The target was a cation transport ATPase.

Target sequence: MGIGMQIVYLGFCGTARLEGEAAAQLVRLERYSGLLSNCHLAIEEIHSPSARPTYDVRLDLITRTRDLKPIEHCSSEDAEHAVRCAFDAAEKELQATENATKQRRQ

Starting binder sequence: NSPVKRLRPNGEPEIIIPSMNGDGVWIIRKYKKPSKEPFDIEEWLRRVRKYFDSEEAYQRYVRRMYRLAERLKREQ

A model of the two together, with the target as the first chain:
């Protein structure tokens, strides 16, 4: 039993490093495979008139009960950082859910 | 593309990695403008080491990754 992922690149072409970072985030989240069945990752390049592009990352978690849990967007000039930031937030959400489950058992 | 990064018969690109537990795989499906660069298995395995509790568990995953890569290579 594992966790699936779908990735969408918007406004730019993905890179091997960025794809590797996304794949590494699944390994990071394996401990939550009892709660999480899939995630949808969207990475969008945002242009500004006077600055370097930034990358806005949206992450939707799909639970085993098929609930959708959207994660607050992360943005950064470093796309890998934006991905890690989104998964940092996802891990906090999953940890909170796990803790609530433990409280009910006690 | 590398053996663990391929196009499915329906044209969808994907990366395939071993699950951390058991004998299954995880499939990462990429849509719109996927990278044309090969997936660097060694670099990726170094990147994920920190998510394993022991060197033994990590080396078991490494072995499974290369075994998966060989299997996928033969299927192409």
């Amino acid at each position: 039993m594992g966790i699936g992922m779908q990735i969408v690149y918007l406004g730019f072409c993905g890179t091997a490093r960025l794809e590797g970072e996304a794949a590494a985030q699944l390994v990071r989240l394996e401990r939550y495979s009892g709660l999480l069945s899939n995630c949808h990752l969207a990475i969008e390049e945002i242009h500004s008139p006077s600055a370097r592009p930034t990358y806005d990352v949206r992450l939707d978690l799909i639970t085993r009960t098929r609930d959708l849990k959207p994660i607050e967007h992360c943005s950064s000039e470093d796309a890998e950082h934006a991905v890690r930031c989104a998964f940092d937030a996802a891990e906090k959400e999953l940890q909170a859910t796990e803790n609530a489950t433990k409280q009910r058992r006690q | 593309n590398s053996p663990v990064k391929r196009l499915r018969p329906n044209g969808e690109p994907e990366i395939i990695i071993p699950s951390m537990n058991g004998d299954g795989v995880w499939i990462i499906r990429k849509y719109k403008k996927p990278s044309k660069e090969p997936f660097d298995i060694e670099e990726w395995l170094r990147r994920v080491r920190k998510y394993f509790d022991s060197e033994e568990a990590y080396q078991r995953y490494v072995r499974r990754m290369y075994r998966l890569a060989e299997r996928l290579k033969r299927e192409q």

All structures described here, and every gain, loss or lack of change in binding, were estimated by computation and not measured.

In round 1, glutamine in place of the binder's Trp26 lowered predicted affinity relative to the starting design. The tryptophan, on the binder's third strand, had lain against target Gly2, Ile3, Leu26, Val27 and Glu30. The variant could not be placed reliably on the target, so its contacts were unknown. In this sequence context, the large ring may have helped to seat the binder. The starting design remained the incumbent.

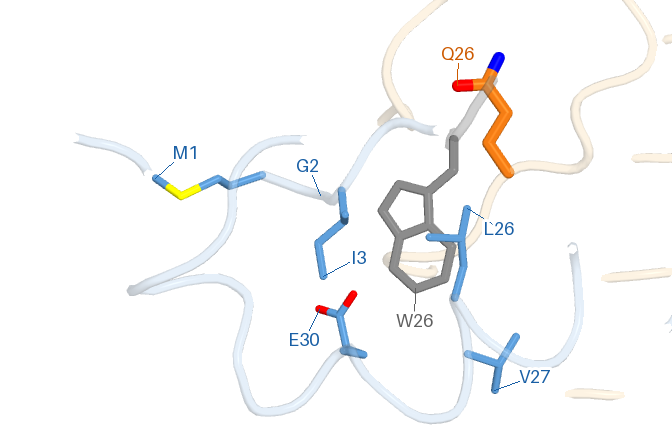
Glutamine (orange) in place of Trp26 (gray), with the variant laid onto the earlier design's pose near target Gly2, Ile3, Leu26, Val27 and Glu30 (blue). Only one of the repeated predictions is pictured each time, with dashes for its possible hydrogen bonds; the text counts only contacts that most of the models share.

Round 2 put leucine in place of Lys30, also on the binder's third strand, and gave a large predicted gain. The lysine had contacted target Ile7, Tyr9 and Glu19 and formed a salt bridge with the last. Leucine gave up the salt bridge but kept all three neighbors. Nearby, binder Tyr31 gained a backbone hydrogen bond with target Tyr9, and binder Pro34 came to rest against that same residue. An uncharged, hydrophobic side chain probably suited the surface formed by Ile7 and Tyr9, letting the binder and target strands pair further. The substitution was carried forward.

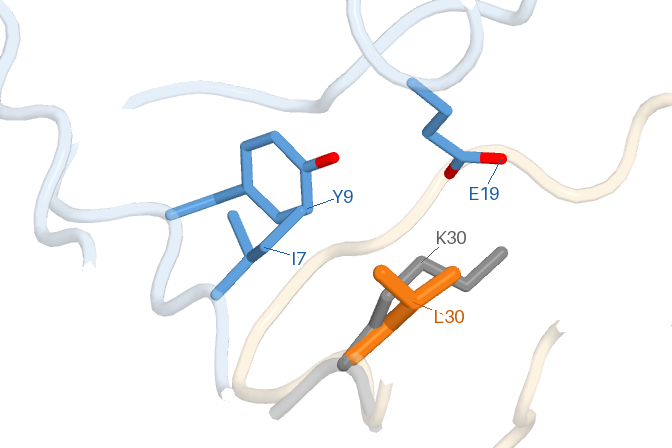
Leucine in place of Lys30, beside target Ile7, Tyr9 and Glu19.

With lysine in place of the binder's loop residue Ser35, the round 3 variant was predicted to bind much worse than the incumbent. Serine had touched target Thr15 and hydrogen-bonded to the backbone of Ala16, while its own backbone bonded to Glu19. Lysine instead met target Cys13 and Gly14, with a backbone hydrogen bond to the latter, and binder Ile15 picked up a contact with target Glu19. These new contacts apparently did not make up for the fit of a small polar residue at the start of the target helix.

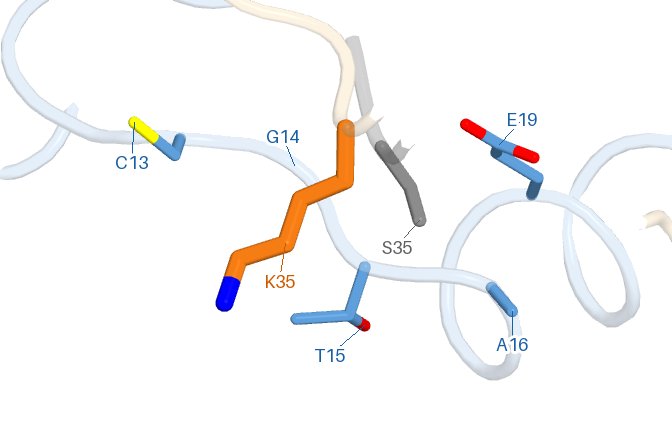
Lysine in place of Ser35, with target Cys13, Gly14, Thr15, Ala16 and Glu19.

Threonine in place of the binder's Tyr31 reduced predicted binding in round 4. This third-strand tyrosine had rested on target Gln6 and Val8 and made backbone hydrogen bonds with Ile7 and Tyr9. Threonine retained only the pairing with Ile7, adding a side-chain hydrogen bond to that residue's backbone, and binder Pro34 lost its contact with target Tyr9. The branched threonine may have sat awkwardly here, but the contacts did not establish the cause of the loss.

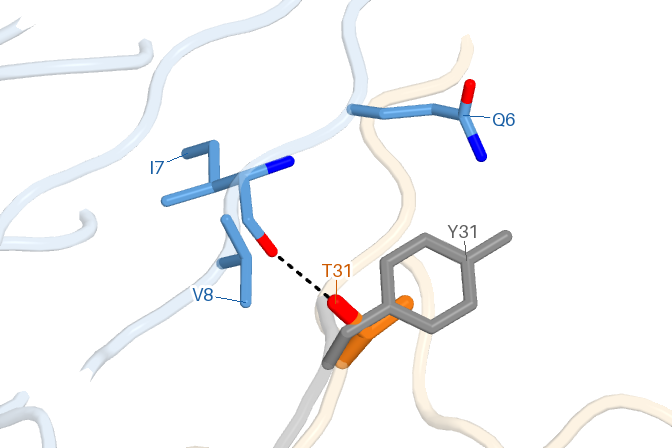
Threonine in place of Tyr31, alongside target Gln6, Ile7 and Val8.

In round 5, isoleucine in place of the binder's loop residue Lys33 was predicted to be very harmful. Both residues lay against target Phe12 and Cys13 and formed a backbone hydrogen bond with Gly14. Farther away, binder Asn21 replaced Trp26 as a hydrogen-bond partner of target Glu30, and binder Val48 lost contact with target Val27. The unchanged local contacts left so large an effect unexplained.

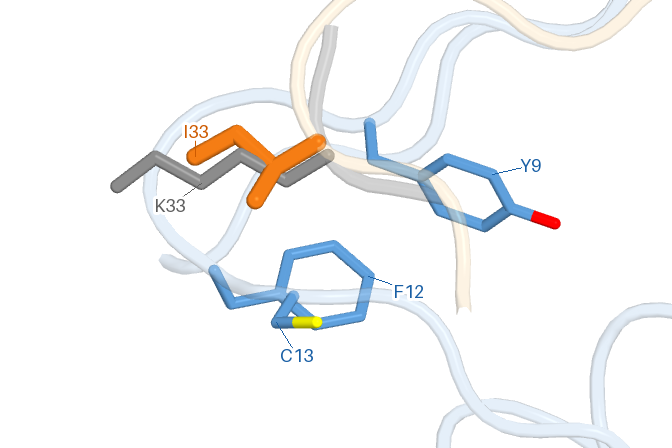
Isoleucine in place of Lys33, near target Tyr9, Phe12 and Cys13.

Round 6 tested valine in place of Ile27 on the binder's third strand, and predicted binding was essentially unchanged. The shorter side chain no longer reached target Met1, but the backbone hydrogen bond with target Met5 persisted, suggesting that the lost contact contributed little. The incumbent kept its isoleucine.

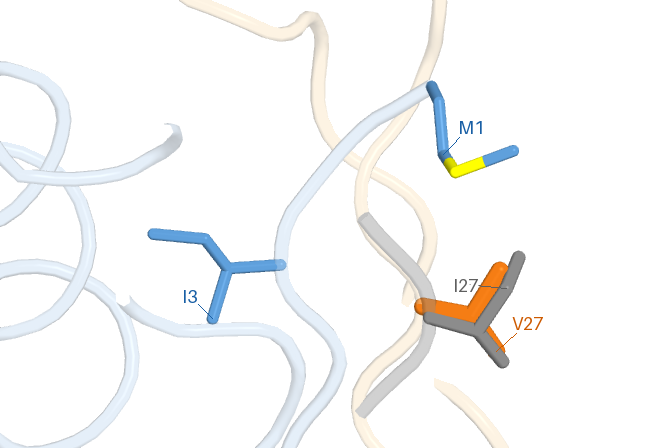
Valine in place of Ile27, with target Met1 and Ile3.

Serine in place of Tyr51, on the binder's first helix, was predicted to be harmless in round 7. Tyrosine had covered target Ala24, Val27 and Arg28 and hydrogen-bonded to Gln25. Serine only grazed Val27 and Arg28, and the hydrogen bond from binder Trp44 to the backbone of target Gly20 also disappeared. Despite its extensive contacts, the ring seemed dispensable. The substitution offered no advantage and was not retained.

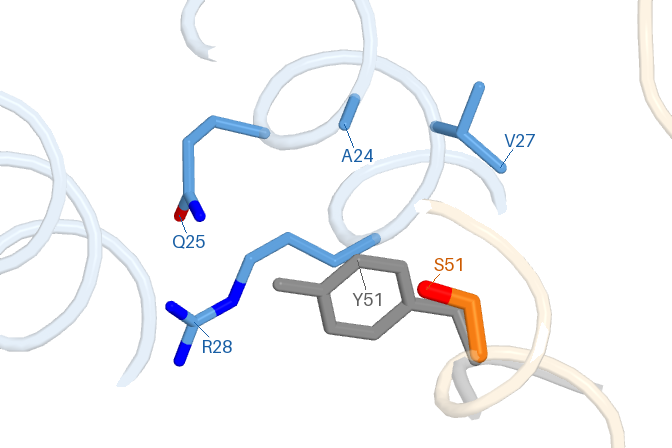
Serine in place of Tyr51, facing target Ala24, Gln25, Val27 and Arg28.

In round 8, tyrosine in place of the binder's Ser19 produced a large predicted loss. The loop serine had made only glancing contact with target Glu30, and no dependable binding arrangement emerged for the variant. A bulky ring may have been hard to accommodate in this loop, although there were no modelled contacts to confirm that.

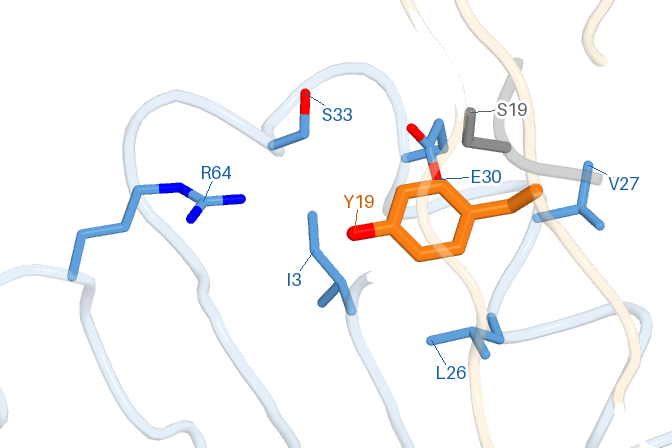
Tyrosine in place of Ser19, with the variant laid onto the earlier design's pose near target Ile3, Leu26, Val27, Glu30, Ser33 and Arg64.

Round 9 introduced proline in place of Met20 in the same binder loop, and predicted affinity was higher. Like methionine, proline sat against target Val27 and Glu30, but it has no backbone amide hydrogen, and the backbone hydrogen bond to Glu30 was lost. Binder Asn21 now touched and hydrogen-bonded to Glu30, while binder Trp26 and Trp44 lost their hydrogen bonds to target Glu30 and Gly20, respectively. Because proline restricts backbone motion, it may have held the loop in a shape suited to the target helix. This variant became the incumbent.

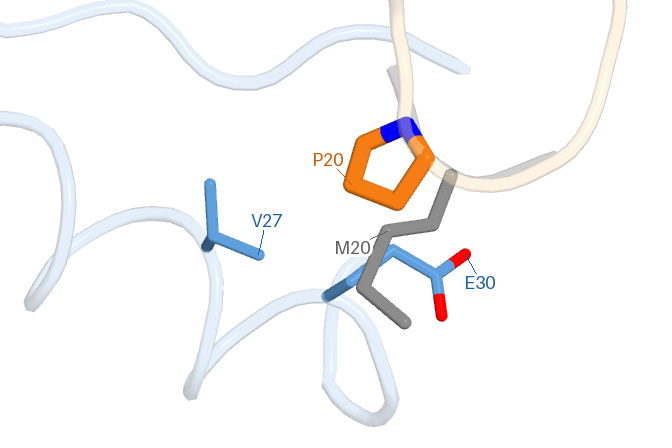
Proline in place of Met20, next to target Val27 and Glu30.

The round 10 variant, with isoleucine in place of the binder's Pro34, was predicted to bind worse. This loop proline had leaned on target Tyr9, whereas isoleucine merely brushed Cys13 and Glu19. Binder Ile15 gained a contact with target Glu19, but binder Ser35 lost its backbone hydrogen bond to that residue. Proline probably served both to meet Tyr9 and to position the adjacent serine.

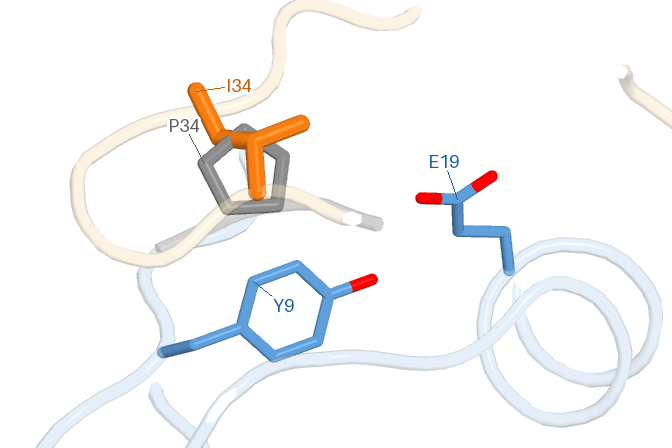
Isoleucine in place of Pro34, with target Tyr9 and Glu19.

In round 11, serine in place of the binder's Tyr31 left predicted affinity about the same. The ring's contacts with target Gln6 and Val8 vanished, but the backbone hydrogen bonds with Ile7 and Tyr9 survived, and the serine hydroxyl bonded to the Ile7 backbone. Removal of the ring was thus unlikely to be the whole explanation for the earlier threonine result. The incumbent was unchanged.

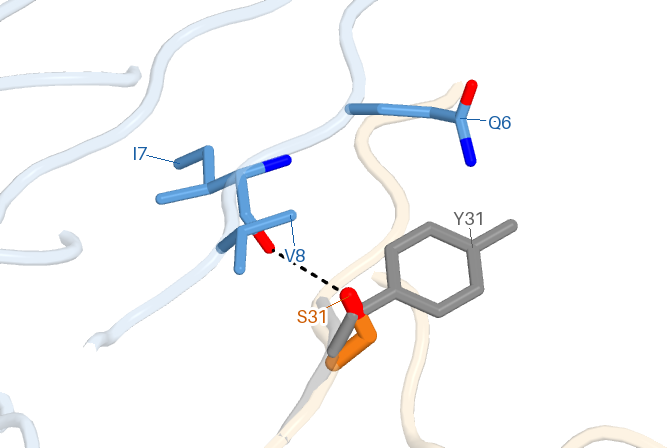
Serine in place of Tyr31, alongside target Gln6, Ile7 and Val8.

Round 12 again put glutamine in place of the binder's Trp26, and predicted binding was improved. Glutamine kept contact with target Gly2, Leu26 and Glu30 but gave up the ring's packing against Ile3 and Val27. Its amide hydrogen-bonded to Glu30 and to the backbones of Ile3 and Leu26. Around it, binder Ser19 gained a hydrogen bond to target Glu30, binder Asn21 shifted its bond to the Glu30 backbone, and binder Val25 paired with the backbone of target Gly2. Binder Tyr51 lost contact with target Val27.

The same substitution had been predicted to be harmful in round 1, before Leu30 and Pro20 were present. Pro20, which touched the same part of the target, may have allowed this polar network to form, but the contributions of the two earlier substitutions were not separated. Gln26 was carried forward with both.

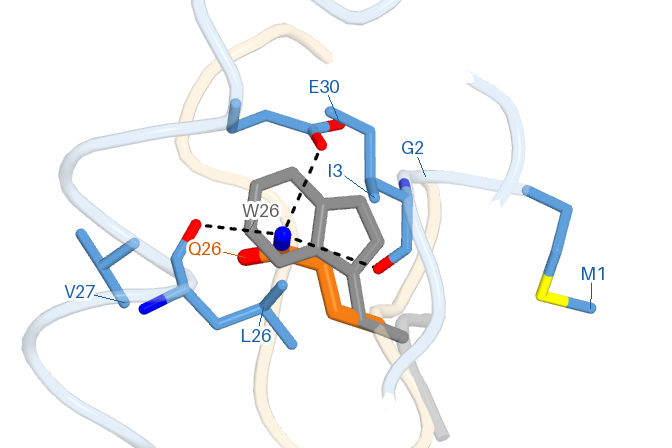
Glutamine in place of Trp26, among target Met1, Gly2, Ile3, Leu26, Val27 and Glu30.

Valine in place of Ala69, on the binder's second helix, was predicted to be neutral in round 13. Neither residue made a lasting contact with the target, consistent with a position outside the interface, and alanine was kept.

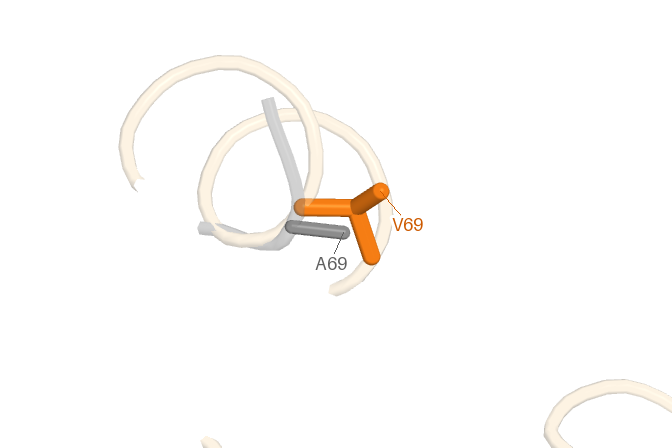
Valine in place of Ala69, with no target residue close enough to be drawn.

In round 14, tyrosine in place of the binder's loop residue Asn21 brought no clear predicted gain or loss. Asparagine had touched target Glu30 and hydrogen-bonded to its backbone. Tyrosine lost that bond but lay across both Glu30 and Arg31, so the added packing may have offset the loss. The incumbent stood.

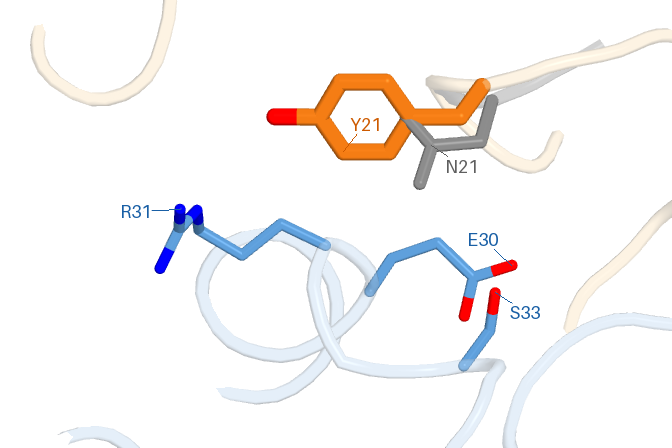
Tyrosine in place of Asn21, near target Glu30, Arg31 and Ser33.

Round 15 placed isoleucine in the binder in place of Phe52, with little effect on predicted binding. This loop phenylalanine had contacted target Val27, while isoleucine had no persistent partner on the target. The contact may have been redundant, since binder Pro20, Trp44 and Val48 also met Val27 in the incumbent. The substitution was not kept.

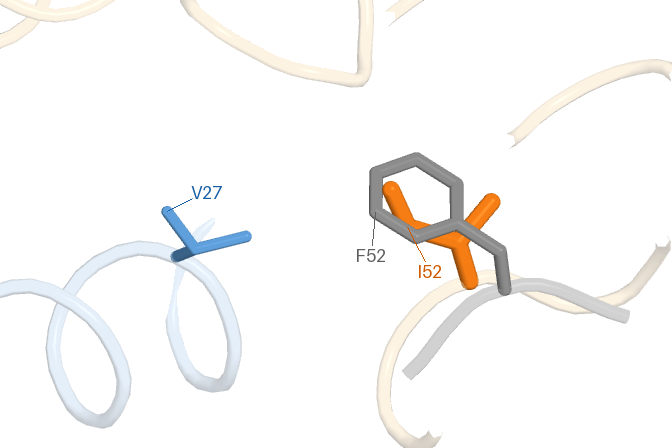
Isoleucine in place of Phe52, with target Val27.

With alanine in place of the binder's Tyr31, the round 16 variant was predicted to bind about as well as the incumbent. Alanine still touched target Gln6 and paired with the Ile7 backbone, but lost the Val8 contact and the backbone bond with Tyr9. Binder Lys32 took over that bond, binder Leu30 gained contact with target Glu19, and binder Pro34 parted from target Tyr9. As with serine, strand pairing appeared able to continue without the aromatic ring. Tyr31 stayed in the incumbent.

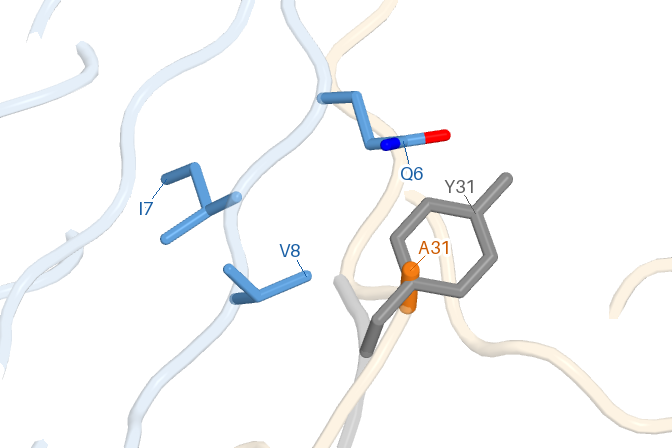
Alanine in place of Tyr31, alongside target Gln6, Ile7 and Val8.

In round 17, tryptophan in place of the binder's Asn21 left predicted binding much as it was. Like tyrosine, it exchanged the hydrogen bond to the backbone of target Glu30 for packing across Glu30 and Arg31, again suggesting a roughly even trade. It was not adopted.

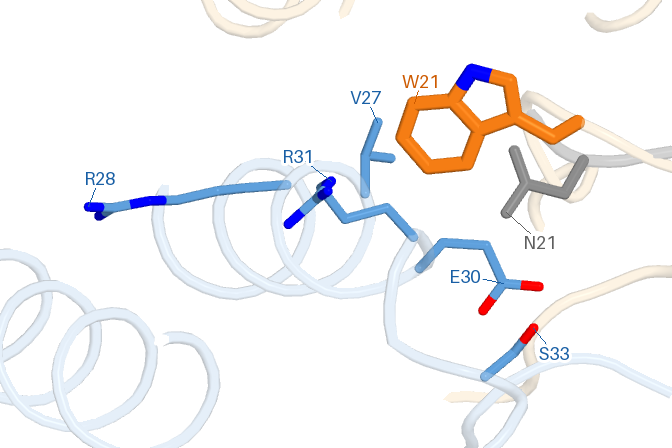
Tryptophan in place of Asn21, near target Val27, Arg28, Glu30, Arg31 and Ser33.

The best design overall was the incumbent from round 12, with proline in place of Met20, glutamine in place of Trp26 and leucine in place of Lys30. Its predicted affinity was much higher than that of the starting design, and its interface was modelled with confidence.

Final binder sequence: NSPVKRLRPNGEPEIIIPSPNGDGVQIIRLYKKPSKEPFDIEEWLRRVRKYFDSEEAYQRYVRRMYRLAERLKREQ

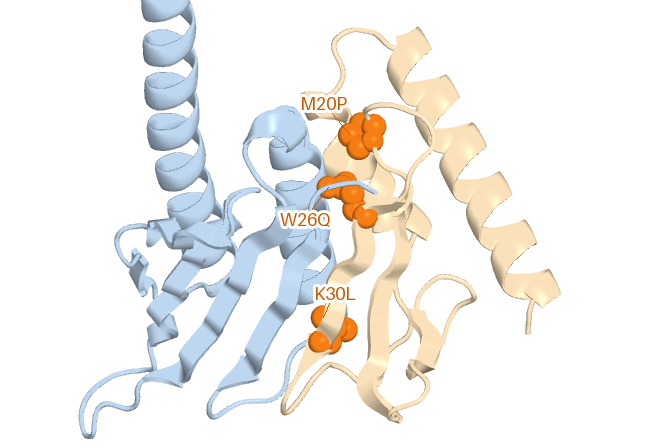
The whole final complex, with the target in pale blue, the binder in pale orange and the side chains that differ from the start as orange spheres.

Taken together, the predictions favored a binder whose third strand paired with the target backbone, through binder Val25, Ile27, Arg29 and Tyr31, along the stretch from target Gly2 to Tyr9. At binder position 30 they preferred hydrophobic leucine against target Ile7, even at the cost of a salt bridge. Around target Glu30 they favored proline at binder position 20 and, with Pro20 and Leu30 present, a hydrogen-bonding glutamine at 26. In the loop after the strand, the binder's long, charged Lys33, rigid Pro34 and small, polar Ser35 each outperformed the one alternative tried. Binder Ile28, Trp44 and Val48 supplied hydrophobic cover for the target helix, and binder Lys5 and Arg47 formed salt bridges with target glutamates, although none of these was varied.

The predictions tolerated aromatic residues at binder position 21, valine at 27 and 69, serine or alanine at 31, serine at 51 and isoleucine at 52. They argued against bulky tyrosine at 19, threonine at 31, isoleucine at 33 or 34, lysine at 35, and glutamine at 26 in the otherwise unaltered starting sequence.